The starting design was a 113-residue nanobody (VHH) set against a bacterial type II toxin-antitoxin system toxin of the PemK/MazF family. No experimental measurements were used, and all structures and binding effects are computational predictions. Residues are numbered sequentially along each chain, not by an antibody scheme.

Target: MPVQAWRVYLIKFPLPDQPGKAITKFAVNLQEGRTIRHSPTMVCVIITTFQSAEPGKLYPTDVILTPEESGTKFGAKVLCNQIHTIDKPMIIDFKYRLSPATMREIDERLLLGVGIIKIEDLESETE

Starting binder: QVQLQESGGGLVQAGGSLRLSCAASGNTYSLRYMGWYRQAPGKEREFVAAIFTGGSANYADSVKGRFTISRDNAKNTVYLQMNSLKPEDTAVYYCASLVTNYWGQGTQVTVSS

In CDR1, N27 lay against the target's L122 and E123, Y29 rested on target P60 and R109, R32 formed a salt bridge with target E105, and Y33 met target P55. In CDR2, F52 covered the target's I64, T66 and P67, S56 hydrogen-bonded to target E68, and N58 contacted target A53 and F74. From CDR3, L98 and V99 met the target's P55 and I64, respectively. Framework residues Y37 and F47 lay against target E54, with F47 also reaching target A53.

The N27Q form of the binder was predicted to grip the target about as tightly as the starting design, which remained the incumbent. Glutamine kept the hydrogen bonds to the backbone of target L122 and E123 and also reached target E125, but the extra contact brought no evident benefit.

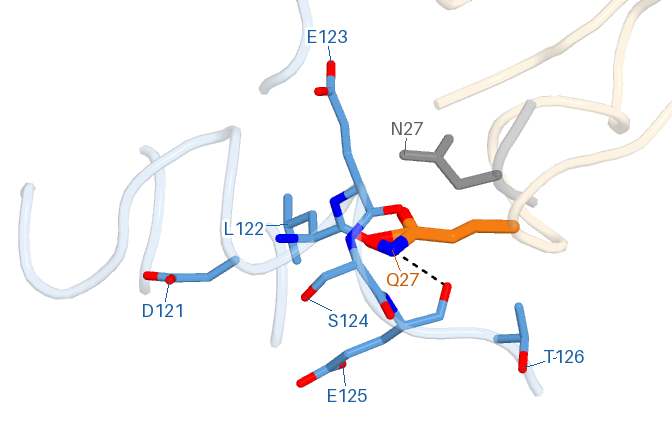
N27Q beside the target's D121 through T126, with the old side chain in gray, the new one in orange and target residues in blue. In every panel, a dashed line is a polar contact in that particular model; the description keeps to bonds found in a majority of the models.

The Y29D variant's predicted affinity decreased, and the substitution was dropped. Tyrosine had rested on the target's P60 and R109, whereas aspartate found no stable partner. Binder Y33 gained contact with target I64, while binder Y37 lost its hydrogen bond to target E54. A short, charged side chain probably could not replace the broad ring surface, even with a target arginine in the area.

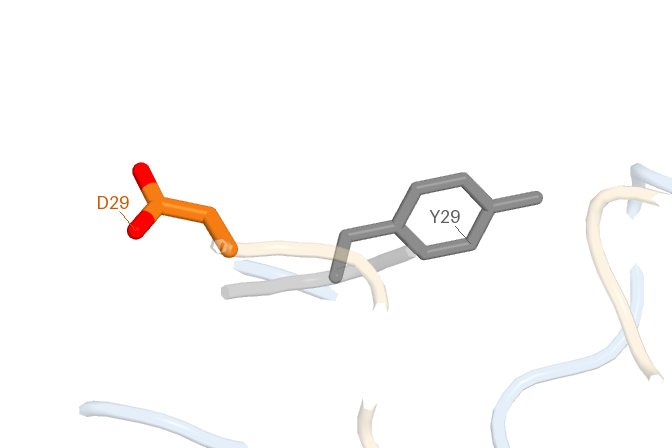
Y29D, with the old binder laid onto the new pose and no target residue close enough to be drawn.

With Y59F, the binder appeared in the model to bind just as tightly, and the incumbent stood. Either ring at this CDR2 position only grazed target A53, suggesting that the hydroxyl contributed little. A new hydrogen bond from binder Y33 to the backbone of target A53 made no discernible difference.

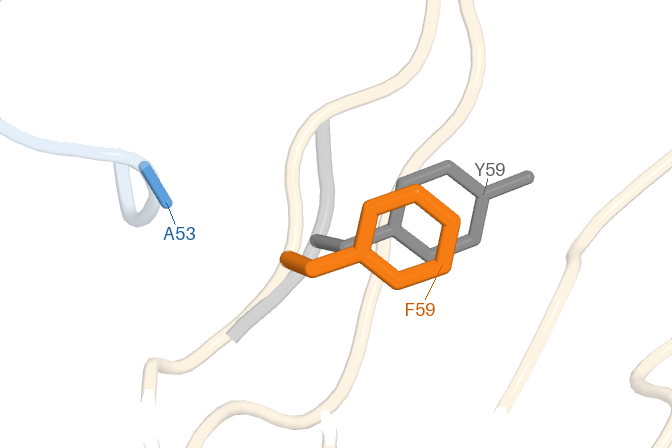
Y59F beside the target's A53.

The L98K variant was expected to bind far more weakly than the incumbent and was discarded. Leucine had lain against the target's P55, but with lysine the complex could not be placed reliably. A flexible, charged side chain may be poorly accommodated beside this nonpolar ring, although the uncertain pose left that unconfirmed.

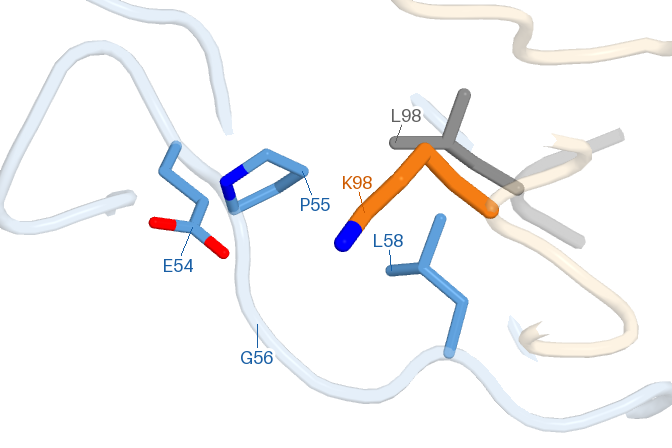
L98K with the target's E54, P55, G56 and L58.

F52L looked like a step backward in the predictions and was not kept. Leucine still met the target's I64 and T66 but no longer reached its P67, and added contact between binder Y33 and target I64 did not compensate. The larger, flat phenylalanine ring presumably covered this patch more completely.

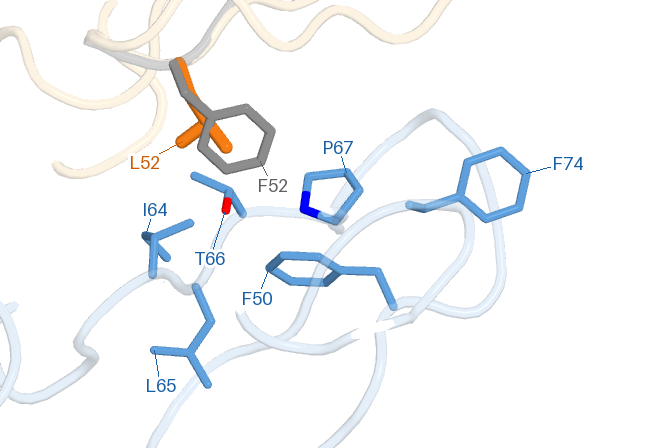
F52L with the target's F50, I64, L65, T66, P67 and F74.

The Y59M form was computed to hold the target about as tightly as the incumbent, which was retained. Like the aromatic residues, methionine merely brushed target A53, consistent with a tolerant position at the rim of the interface.

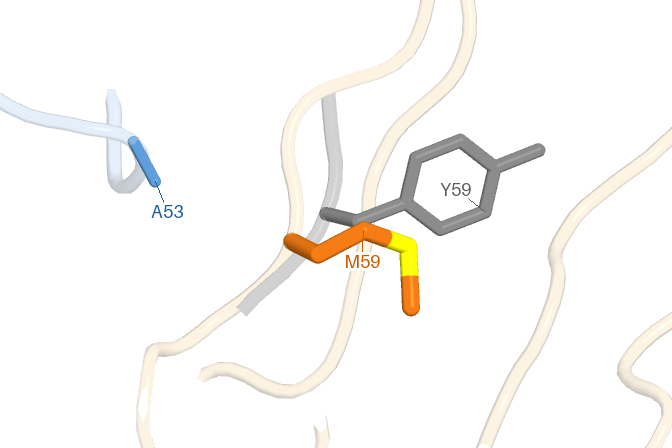
Y59M beside the target's A53.

The V99I variant's modelled affinity was maintained, and valine stayed. Both branched side chains sat against the target's I64, and the additional carbon of isoleucine found no new partner.

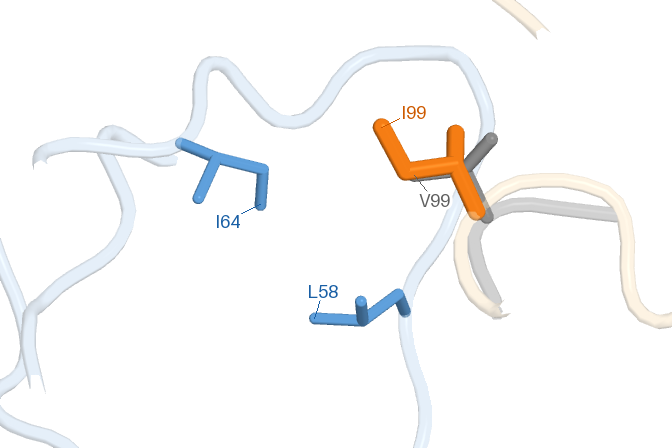
V99I with the target's L58 and I64.

With G26M, predicted binding appeared essentially unchanged, and the substitution was not adopted. Neither glycine nor methionine at this CDR1 position made lasting contact with the target, so the added hydrophobic surface apparently went unused.

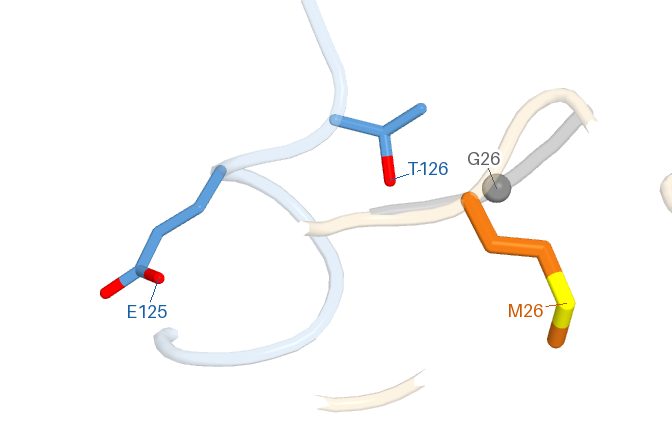
G26M near the target's E125 and T126.

The N27Y variant was expected to bind about as tightly as the incumbent, so the starting design still stood. Tyrosine gave up the hydrogen bonds to the backbone of target L122 and E123 and instead leaned on target E123 and T126. Together with N27Q, this suggested that the target's C-terminal segment accepted varied contacts without favoring any.

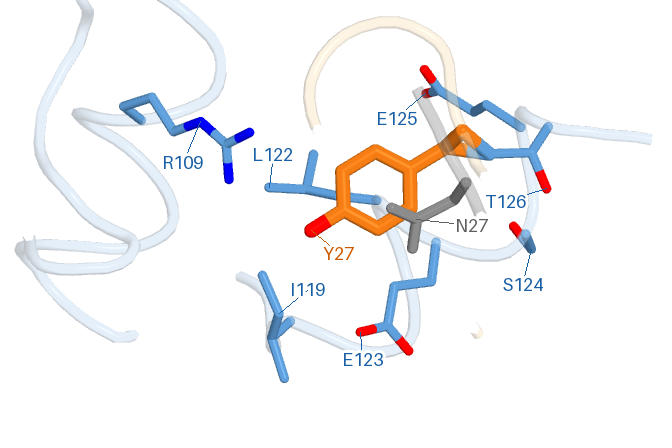
N27Y with the target's R109, I119 and L122 through T126.

S56R was a predicted setback and was rejected. Serine's hydrogen bond to target E68 was replaced by a salt bridge, and arginine also lay against target P67 and E68. These contacts did not explain the decline, though the cost of ordering and desolvating a long, charged side chain may have outweighed them.

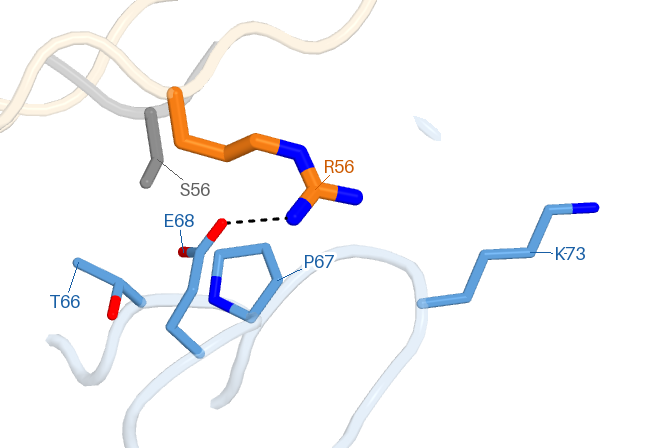
S56R with the target's T66, P67, E68 and K73.

The L98G form was predicted to grip the target far less tightly and was set aside. The side chain that had met target P55 was gone, and no dependable binding arrangement emerged. Glycine may also have made the start of CDR3 too flexible.

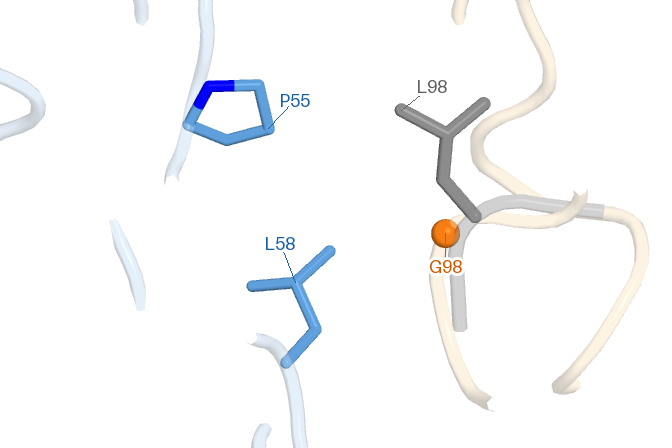
L98G with the target's P55 and L58.

The F52N variant's computed affinity fell sharply, and phenylalanine was retained. Without the ring over the target's I64, T66 and P67, the binder's position became uncertain. The order of phenylalanine, then leucine, then asparagine suggested that this patch called for both size and hydrophobicity.

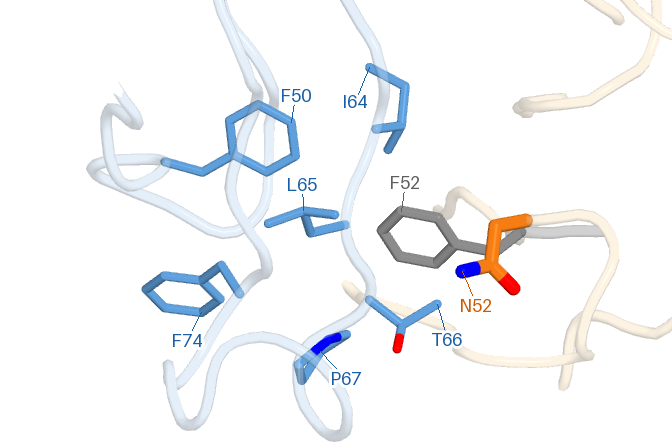
F52N laid onto the earlier design's pose, with the target's F50, I64, L65, T66, P67 and F74.

With L98P, the binder appeared in the model to bind more tightly, and this variant became the incumbent. Proline lost leucine's contact with target P55 and only skimmed target L58, and binder Y37 lost its hydrogen bond to target E54. Binder Y29, however, gained a hydrogen bond to the backbone of target D62 and settled against target D62 and V63. The benefit was therefore probably indirect: a rigid, uncharged proline may have shaped CDR3 and adjusted the binder's seating in a way that lysine and glycine could not.

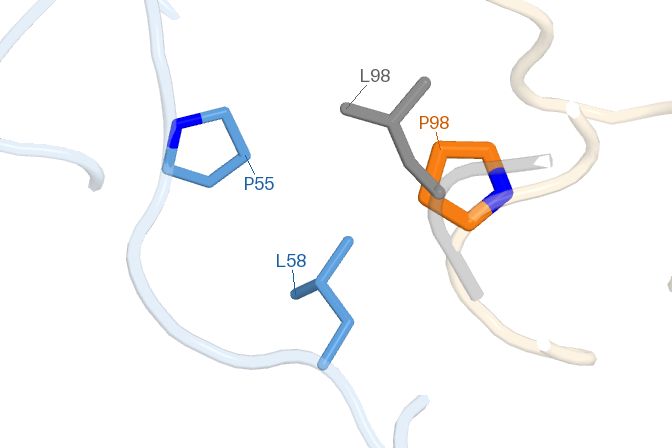
L98P with the target's P55 and L58.

The R32K variant, built on L98P, was expected to bind more tightly than the incumbent and replaced it. In that background, arginine had formed salt bridges with the target's E69 and E105 and hydrogen bonds to target T102 and the backbone of target I64. Lysine lost the E69 and T102 interactions, preserved the E105 salt bridge and backbone bond, and now lay against I64 rather than E105. Its slimmer side chain may have fitted better, pairing nonpolar contact with charge complementarity despite having fewer polar partners.

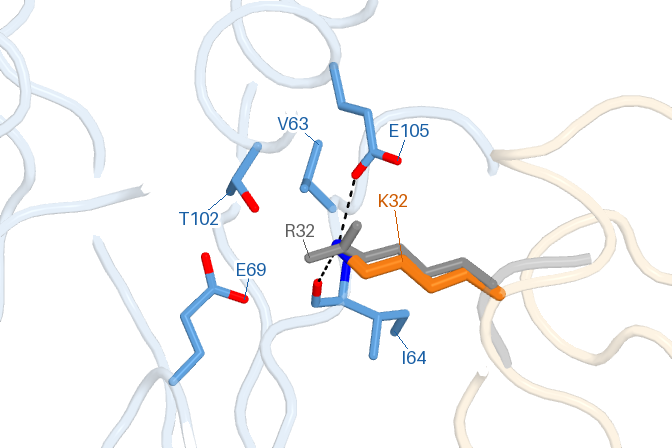
R32K with the target's V63, I64, E69, T102 and E105.

V99A looked neutral in the predictions, and the incumbent carrying L98P and R32K was kept. Valine had by then come to rest on the target's L58 and D62, whereas alanine only lightly touched target L58, Y59, P60 and I64. Binder N58 gained a hydrogen bond to the backbone of target A53, and binder Y102 lost one to target E123. As with V99I, side-chain size seemed to matter little here.

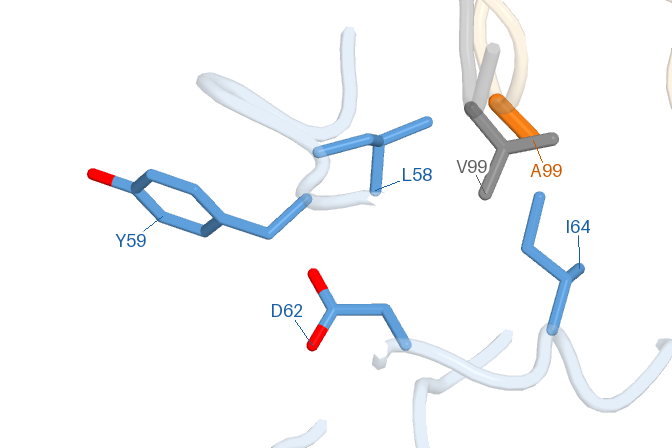
V99A with the target's L58, Y59, D62 and I64.

The G54T form was predicted to grip the target more tightly than the incumbent and was carried forward. Glycine had made no persistent contact, while threonine nestled against the target's T66 and E68 and hydrogen-bonded to E68. Binder T28 also gained a hydrogen bond to target E127. Threonine plausibly filled unused space in CDR2, offering both a methyl group for packing and a hydroxyl for the carboxylate.

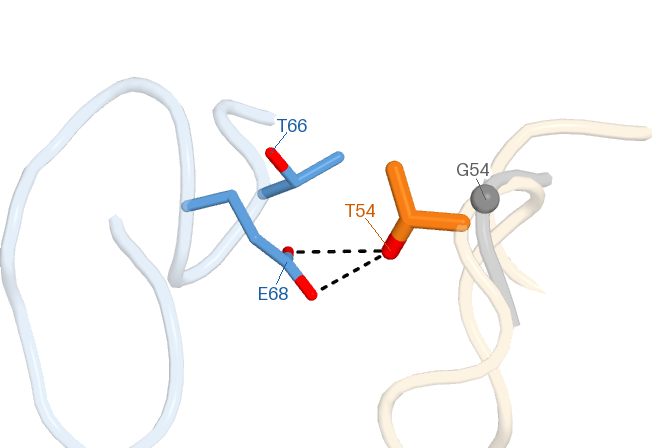
G54T with the target's T66 and E68.

The best design overall combined R32K, G54T and L98P. It had a confidently modelled interface and was predicted to bind far better than the starting design.

Final binder: QVQLQESGGGLVQAGGSLRLSCAASGNTYSLKYMGWYRQAPGKEREFVAAIFTTGSANYADSVKGRFTISRDNAKNTVYLQMNSLKPEDTAVYYCASPVTNYWGQGTQVTVSS

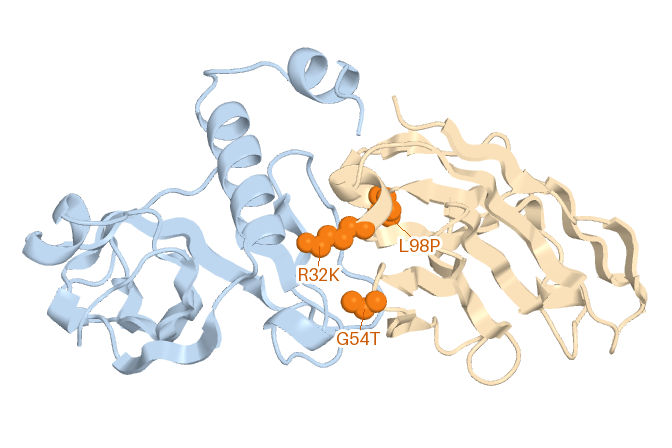
The final complex, with the target in pale blue, the binder in pale orange and the side chains that differ from the start as orange spheres.

For this target, the predictions favored aromatic residues at binder positions 52 and 29: phenylalanine over the target's I64, T66 and P67, and tyrosine along target D62, V63, E105 and R109. They preferred lysine to arginine at binder position 32, beside target I64 and E105, and small hydroxyl-bearing residues at binder positions 54 and 56, facing target E68. At binder position 98 they favored proline, probably for its effect on loop shape. Binder Y33, F47 and N58 also supported the modelled interface but were not varied, while binder positions 26, 27, 59 and 99 tolerated the substitutions tried without gain. The predictions argued against smaller or polar replacements for binder F52, aspartate at binder position 29, lysine or glycine at 98, and arginine at 56, even though it offered a salt bridge.